The binder, a nanobody, covers a surface formed by two helices and their neighbouring loops on a glyoxalase/bleomycin resistance/extradiol dioxygenase family protein from Novosphingobium.

Target sequence: MTVKGLDHVNIIAGDLDETARFYGDLLGLRRGETPGTAMGFKGAWLHDASGTPIIHLMAWNDDRHADLNRGSATGSIDHVALACEDFAGTLARCEALGVEHRVNDRKYGDLRQVFVRDPNNVMLELNFAGD

Starting nanobody: EVQLVESGGGLVQPGGSLRLSCTASGMIDDILVMGWYRQAPGNQRELAATISNTGYTNYADSVKGRFTISRDKNTVYLQMNSLKPEDTAVYYCHLLSLLADGKVEQYWGQGTQVTVSS

Modelled complex:
Amino acid sequence: MTVKGLDHVNIIAGDLDETARFYGDLLGLRRGETPGTAMGFKGAWLHDASGTPIIHLMAWNDDRHADLNRGSATGSIDHVALACEDFAGTLARCEALGVEHRVNDRKYGDLRQVFVRDPNNVMLELNFAGD
Amino acid sequence: EVQLVESGGGLVQPGGSLRLSCTASGMIDDILVMGWYRQAPGNQRELAATISNTGYTNYADSVKGRFTISRDKNTVYLQMNSLKPEDTAVYYCHLLSLLADGKVEQYWGQGTQVTVSS
């Protein structure tokens, strides 16, 4: 069995449009349609700069997610890390959009990190190597 | 080069209203956020209100309910109602742009004075 890489992360969104807007405004991810709408599930795909769909947003569904706490915890997943460019520009977006954030500045070599939470309390680690 | 031209400042009595406008001109690829920051004498510049290209708005707590930001293409407006002496400041237009290389650039206006005084 051969894994070729991480394909995507699926995030349950308490508010699909708000969540998609967060990722678009802050990180430039582009929203696309989901084929799951025909099966009664609402969702969206978020595409990175190369056009790759890397995040699947699934709208909260009371029947499917009955055993979960809406918007409060991610279980044993501590965070999702994203490779990013433009450290200064990302900080400017965080400030202008009123997004709380934390910065680790070059703790390991040239790596800079920005930590933010999405609207569903998913911790995002934004990594800027050589930026 | 991008230029930001503000207008609408002036002198007004407490409880009055003003409408600021700021028009961006020049080569602008993508406007991500436009808004207003303000700086009172002796203070640091602070965010007053911003609006993203998706319509998301962010307001300082001190102006919520009194100020309304809106945008029409390359022009941003700040409707300021129920003005207080504490709103006296120079108001700077601010713009975040996404450049063709994917980097974010910031632009600032020269500022327009708002004075709330009897």

Numbering is sequential along each chain and follows no antibody scheme. One target helix presents a largely nonpolar strip of Gly89, Ala92, Ala96 and Leu97 around Arg93, while the other presents the charged Arg21 and Asp25. All structures and binding changes here are computed predictions, not observations. Each design is built from and compared with the reference, the best design so far.

## Design 1: p.Gly102Arg

Gly102, in the binder's CDR3, only grazes target Asp86. The predicted outcome of p.Gly102Arg is no real change in binding, so the reference stays. The arginine reaches target Ala49 and forms a salt bridge with Glu85. Elsewhere, binder Thr50 settles against target Ala96, while binder Leu32 leaves Arg93. An exposed salt bridge may barely repay the cost of displacing water.

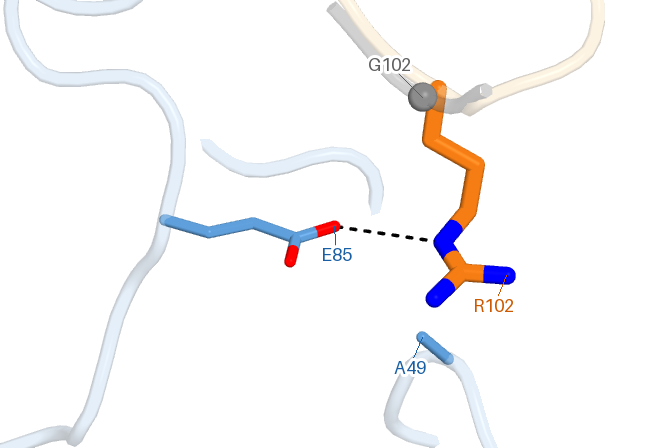
The p.Gly102Arg substitution near target Ala49 and Glu85, with the old residue gray, the new orange and the target's residues blue. Each close-up shows one of several predicted models, with close polar atoms joined by dashes; the text counts only contacts that most of the models share.

## Design 2: p.Val104Thr

Val104 in CDR3 rests on target Gly89 and hydrogen-bonds through its backbone to Asp86. Engineered into the reference, p.Val104Thr loosens predicted binding and is dropped. Threonine is similar in shape but more polar; with no reliable bound structure, the contacts cannot explain the loss.

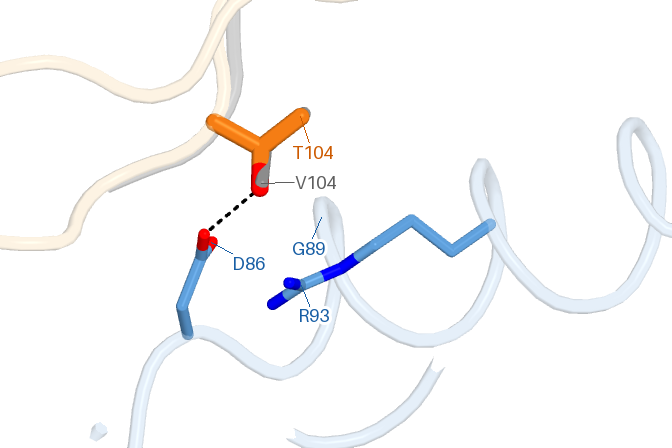
The p.Val104Thr substitution beside target Asp86, Gly89 and Arg93.

## Design 3: p.Asn58Arg

Asn58 in CDR2 lies against target Leu97. Variant p.Asn58Arg, modelled against the target, shows a large loss in affinity and is discarded. Its placement is uncertain, but a long, charged side chain plausibly suits this nonpolar helix end poorly.

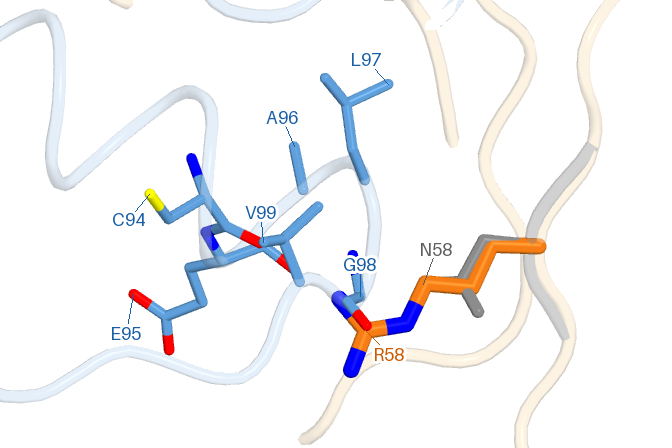
The p.Asn58Arg variant overlaid on the reference pose, with target Cys94 through Val99.

## Design 4: p.Asn58Asp

The same asparagine, next to target Leu97, now becomes aspartate. For this variant, the predicted strength of binding shrinks sharply, and the reference stands. No dependable pose emerges. Because aspartate nearly matches asparagine in size, charge or loss of the amide is a likelier cause than crowding.

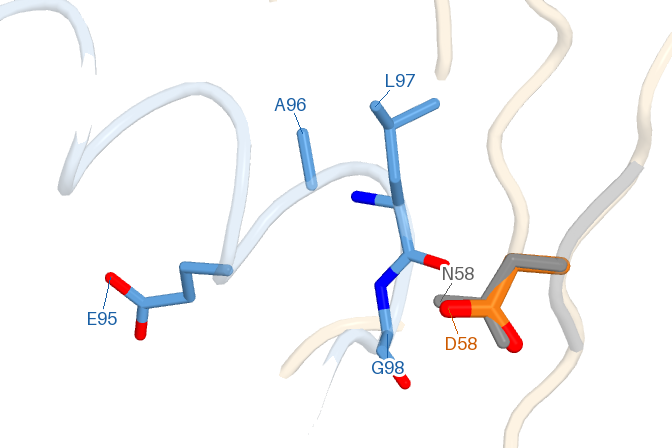
The p.Asn58Asp variant overlaid on the reference pose, with target Glu95 through Gly98.

## Design 5: p.Leu32Phe + p.Thr54Leu + p.Tyr56Arg + p.Gln106Lys

Binder Leu32, Tyr56 and Gln106 touch target Arg93, Leu97 and Ala92, respectively. Binder Thr54 contacts Arg21 and hydrogen-bonds to Asp25. The computed outcome of replacing all four is a large loss of binding, and none is kept. The complex cannot be modelled confidently. Removing a hydroxyl and placing charges beside nonpolar residues could both hurt, but no substitution can be singled out.

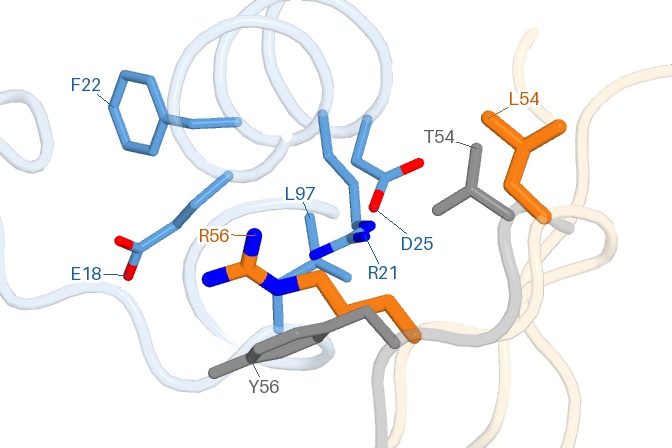
The p.Tyr56Arg and p.Thr54Leu substitutions overlaid on the reference pose, near target Glu18, Arg21, Phe22, Asp25 and Leu97.

## Design 6: p.Val33Ile + p.Thr57Lys

Val33 in CDR1 touches target Ala96, while Thr57 in CDR2 makes no lasting contact. Introduced together, the substitutions tighten predicted binding, and this design becomes the reference. Ile33 reaches target Leu97 as well as Ala96, whereas Lys57 finds no steady partner. Binder Thr50 gains packing against Ala96, and binder Leu32 loses it against Arg93. Isoleucine's extra carbon probably fills nonpolar space, although its effect is not separated from the lysine's.

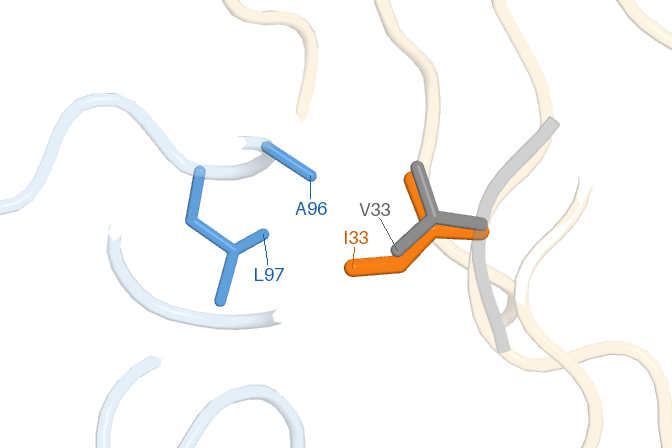
The p.Val33Ile substitution beside target Ala96 and Leu97.

## Design 7: p.Asn58Phe + p.Asp101Asn + p.Gly102Arg + p.Val104Thr

In this reference, binder Asn58 touches target Leu97 and hydrogen-bonds to the Ala96 backbone. In CDR3, Asp101 has no steady partner, Gly102 grazes target Asp86, and Val104 meets Asp86 and Gly89. The combined variant shows a gain in computed affinity, and all four substitutions carry forward.

Phe58 gives up the hydrogen bond but covers target Leu97 and Gly98. Thr104 retains valine's contacts and adds hydrogen bonds to target Asp86 and Arg93. Asn101 stays free, and Arg102 only brushes Glu85 and Asp86. The new packing and polar bonds may help, but neither is isolated. Since p.Val104Thr alone is unfavorable in Design 2, its effect may depend on the surrounding sequence.

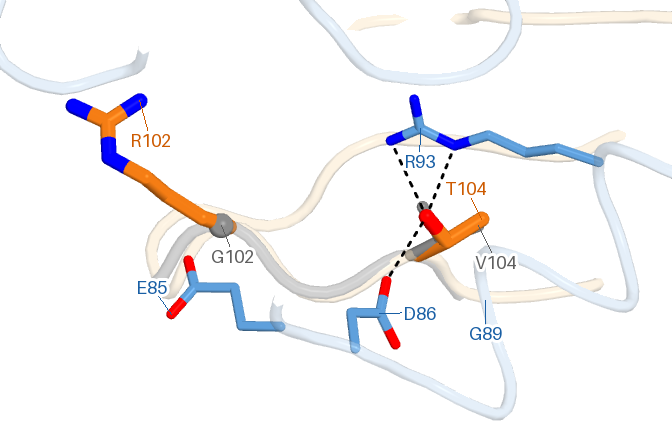
The p.Val104Thr and p.Gly102Arg substitutions near target Glu85, Asp86, Gly89 and Arg93.

## Design 8: p.Leu32Asn

Leu32 in CDR1 now only skims target Arg93. For the p.Leu32Asn variant, the predicted strength of binding persists, and the reference is unchanged. Asn32 has no stable contact. Binder Ile31 picks up target Gly28 and Arg30, and binder Ile33 picks up Arg93, but binder Thr54 and Gln106 lose packing against Asp25 and Ala92, respectively. These shifts may cancel out.

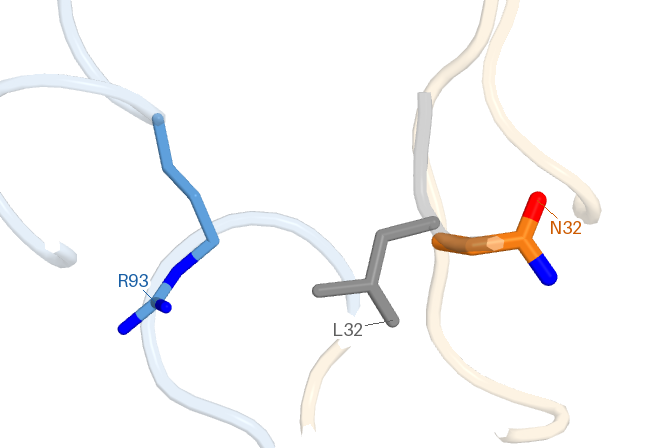
The p.Leu32Asn substitution near target Arg93.

## Design 9: p.Thr54Ser

Thr54 in CDR2 presses against target Arg21 and Asp25, hydrogen-bonding to the latter. The predicted outcome of p.Thr54Ser is a gain in binding, making this the new reference. Serine keeps the hydrogen bond and the Arg21 contact but sheds the packing against Asp25. The hydroxyl seems to be the useful part, and threonine's methyl may crowd the carboxylate.

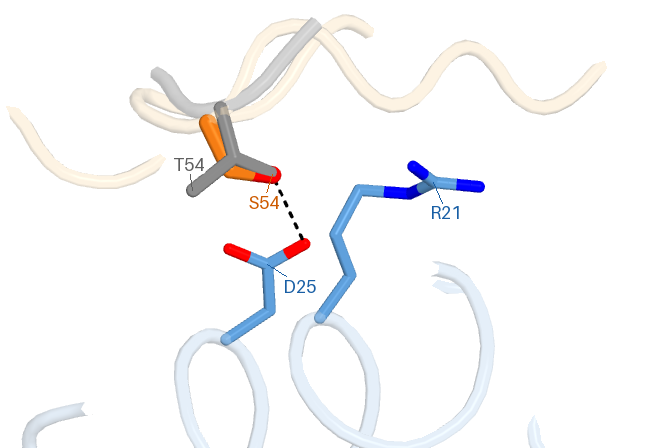
The p.Thr54Ser substitution beside target Arg21 and Asp25.

## Design 10: p.Thr50Ile

Thr50 in CDR2 sits against target Ala96 and hydrogen-bonds to its backbone. Engineered into the reference, p.Thr50Ile greatly loosens modelled binding and is rejected. No trustworthy pose results. Isoleucine's side chain cannot make that hydrogen bond, and its extra bulk may also obstruct the helix.

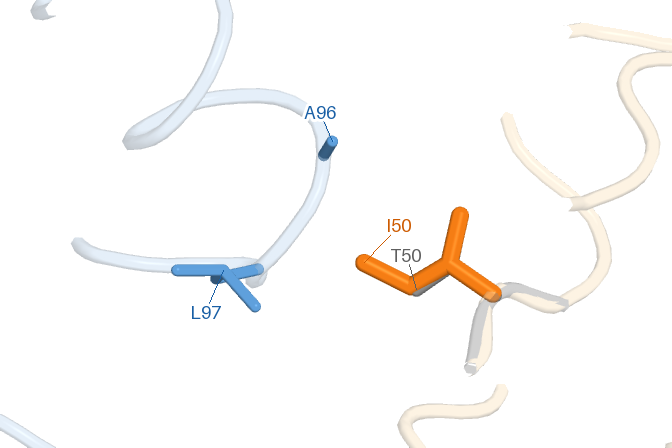
The p.Thr50Ile variant overlaid on the reference pose, with target Ala96 and Leu97.

## Design 11: p.Ile33Tyr + p.Ser54Asp + p.Leu98Asp + p.Thr104Lys

Binder Ile33 touches target Ala96 and Leu97, Ser54 bonds to target Asp25, and Thr104 bonds to target Asp86 and Arg93. Binder Leu98 has no steady contact. This variant shows a large loss in predicted affinity and is set aside. Its bound geometry is unresolved. Asp54 may repel Asp25, Tyr33 may be too bulky, and Lys104 may fit poorly beside Arg93, but these effects cannot be separated.

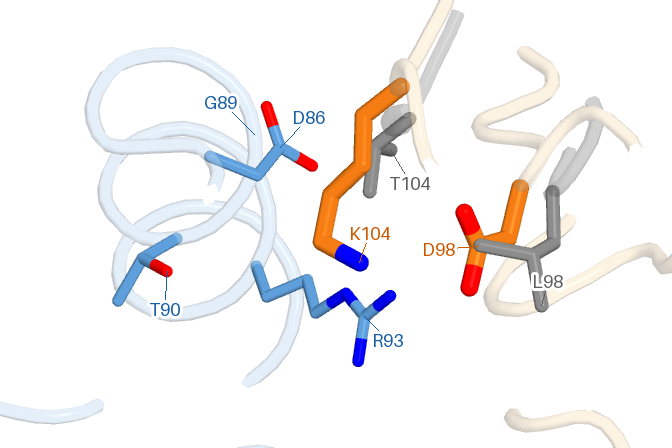
The p.Thr104Lys and p.Leu98Asp substitutions overlaid on the reference pose, near target Asp86, Gly89, Thr90 and Arg93.

## Design 12: p.Asp30Glu + p.Ser97Thr

Neither Asp30 in CDR1 nor Ser97 in CDR3 consistently touches the target. With both replaced, the computed strength of binding holds, and the reference stays. The new residues also lack steady contacts, which probably explains the tolerance, although binder Gln106 slips off target Ala92.

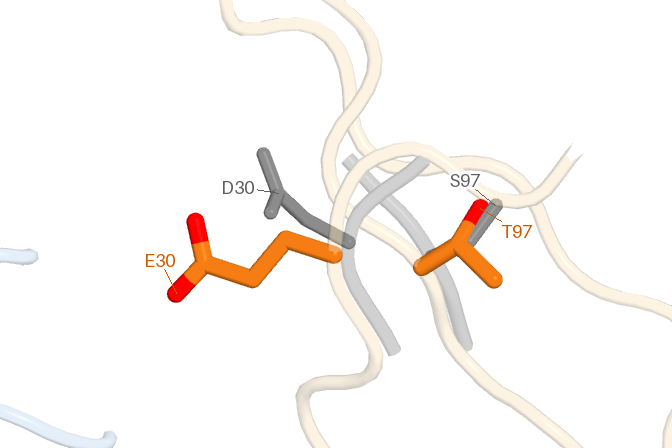
The p.Asp30Glu and p.Ser97Thr substitutions, with no target residue close enough to draw.

## Design 13: p.Leu32His + p.Thr50Asn + p.Tyr56His + p.Arg102Val

Binder Thr50 and Tyr56 lie against target Ala96 and Leu97, respectively. Binder Leu32 grazes Arg93, and binder Arg102 grazes Glu85 and Asp86. The predicted outcome of the combination is a large loss of binding, so it is not adopted.

Asn50 keeps the hydrogen bond to the Ala96 backbone but loses the packing. His56 touches Leu97 and bonds to its backbone, His32 has no steady partner, and Val102 remains marginal. Binder Asp30 gains a salt bridge with target Arg30 and binder Ile31 meets Gly28, while Gln106 leaves target Ala92. Poorer nonpolar packing may outweigh the added polar contacts, though no single cause is isolated.

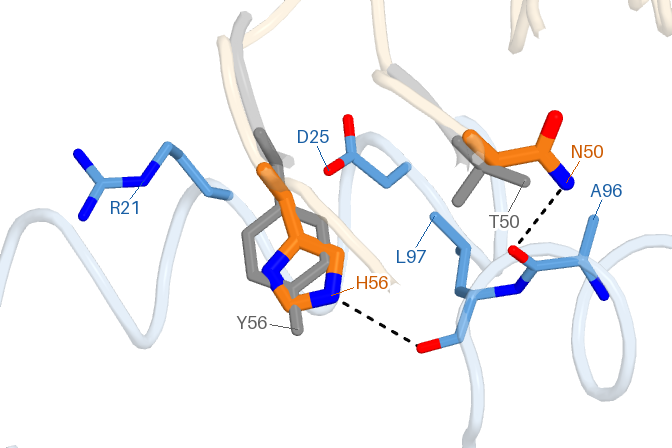
The p.Tyr56His and p.Thr50Asn substitutions near target Arg21, Asp25, Ala96 and Leu97.

## Design 14: p.Thr104Asn

Binder Thr104 rests on target Gly89 and hydrogen-bonds to Asp86 and Arg93. Placed in the reference, p.Thr104Asn severely loosens predicted binding and is dropped. There is no reliable structure to inspect, but polarity alone appears insufficient. The compact, beta-branched shape shared by threonine and valine may be what fits here.

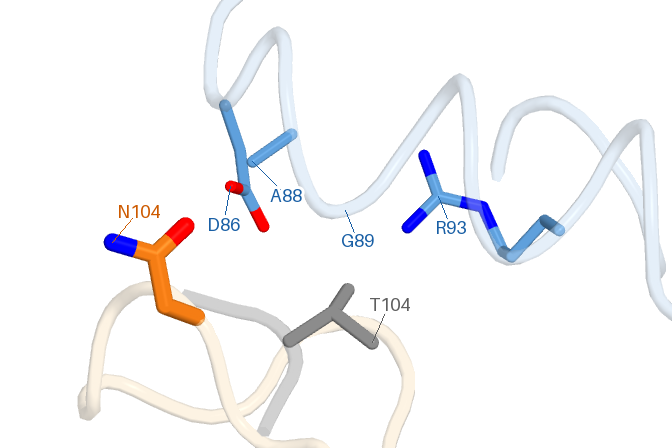
The p.Thr104Asn substitution near target Asp86, Ala88, Gly89 and Arg93.

## Design 15: p.Asp30Glu + p.Phe58Asn + p.Ser97Thr + p.Thr104Val

Binder Phe58 covers target Leu97 and Gly98, and Thr104 bonds to target Asp86 and Arg93. Both revert here, alongside the noncontacting substitutions of Design 12. The variant shows essentially no change in computed affinity, and the reference stands.

Asn58 loses Gly98 but regains its bond to the target's Ala96 backbone. Val104 keeps its backbone bond to Asp86 and its Gly89 contact, without threonine's side-chain bonds. The original and replacement pairs thus seem comparable in this background, which cautions against crediting Design 7 to Phe58 and Thr104 alone.

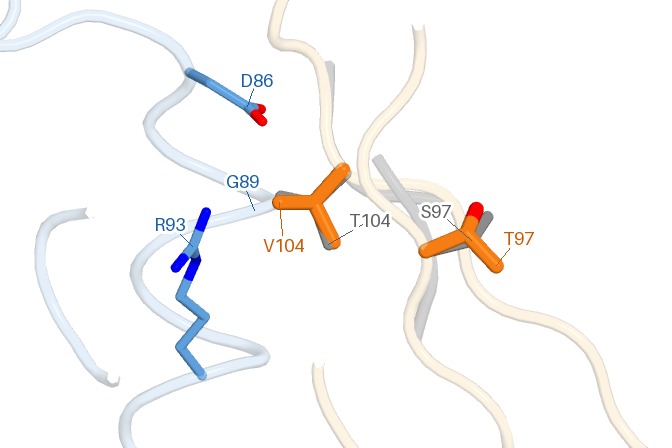
The p.Thr104Val and p.Ser97Thr substitutions, with target Asp86, Gly89 and Arg93.

## Design 16: p.Asp30Glu

Binder Asp30, which has no lasting target contact, now changes alone. For the p.Asp30Glu variant, the predicted strength of binding persists, and the substitution is not kept. Glu30 carries the same charge and is equally unengaged, so its extra length probably matters little.

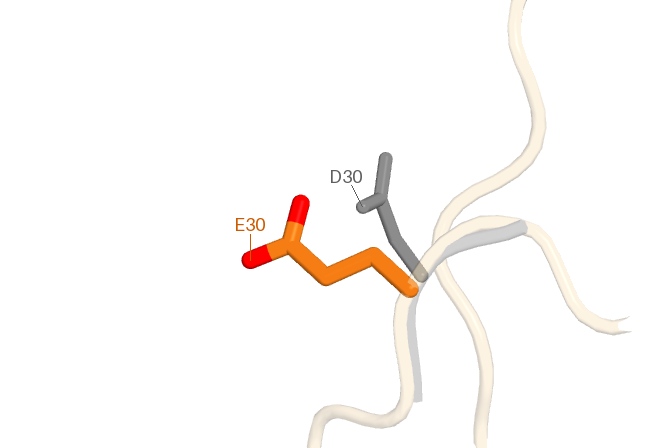
The p.Asp30Glu substitution, with no target residue near enough to show.

## Design 17: p.Tyr56Lys

Tyr56 in CDR2 leans on target Leu97. The predicted outcome of p.Tyr56Lys is a large loss of binding, so tyrosine stays. Lysine leaves Leu97 and only brushes target Glu18 and Asp25. Such glancing approaches to acidic residues apparently cannot replace an aromatic ring seated on leucine.

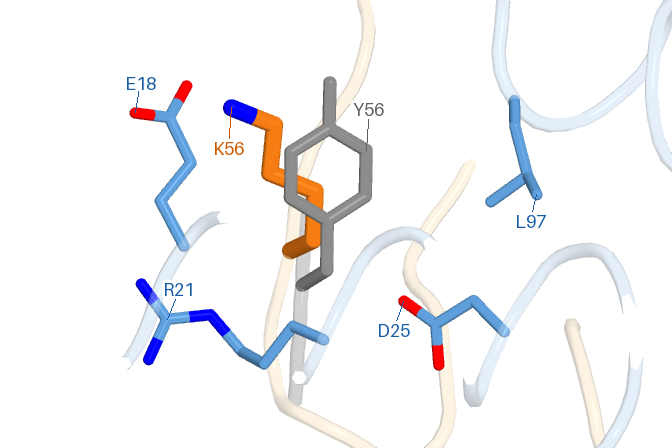
The p.Tyr56Lys substitution near target Glu18, Arg21, Asp25 and Leu97.

## What the predictions favor

The best overall is Design 9, which is predicted to bind far better than the starting nanobody and has a confidently modelled interface. It carries p.Val33Ile + p.Thr54Ser + p.Thr57Lys + p.Asn58Phe + p.Asp101Asn + p.Gly102Arg + p.Val104Thr.

Final nanobody: EVQLVESGGGLVQPGGSLRLSCTASGMIDDILIMGWYRQAPGNQRELAATISNSGYKFYADSVKGRFTISRDKNTVYLQMNSLKPEDTAVYYCHLLSLLANRKTEQYWGQGTQVTVSS

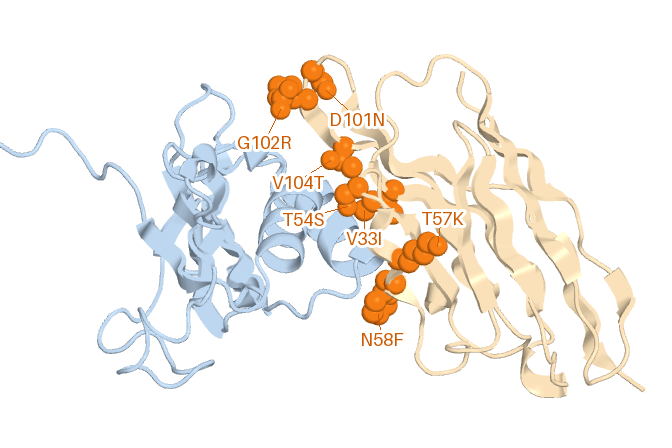
The whole final complex, with the target pale blue, the binder pale orange and side chains that differ from the start as orange spheres.

The predictions favor close, uncharged packing around target Ala96 and Leu97. The binder supplies this through aliphatic Ile33 and framework Leu47, aromatic Tyr56, phenylalanine or asparagine at 58, and Thr50, which both packs and hydrogen-bonds. Binder Leu96 extends the cover over target Ala92 and Arg93.

On either side, the models favor compact residues: small hydroxyl side chains at binder 52 and 54 for target Asp25, and threonine or valine at binder 104, depending on background, over target Asp86 and Gly89. Binder positions 30, 32, 97 and 102 tolerate some change. The predictions argue against charge at binder 56 or 58, isoleucine at 50, asparagine at 104, and trading central packing for peripheral salt bridges.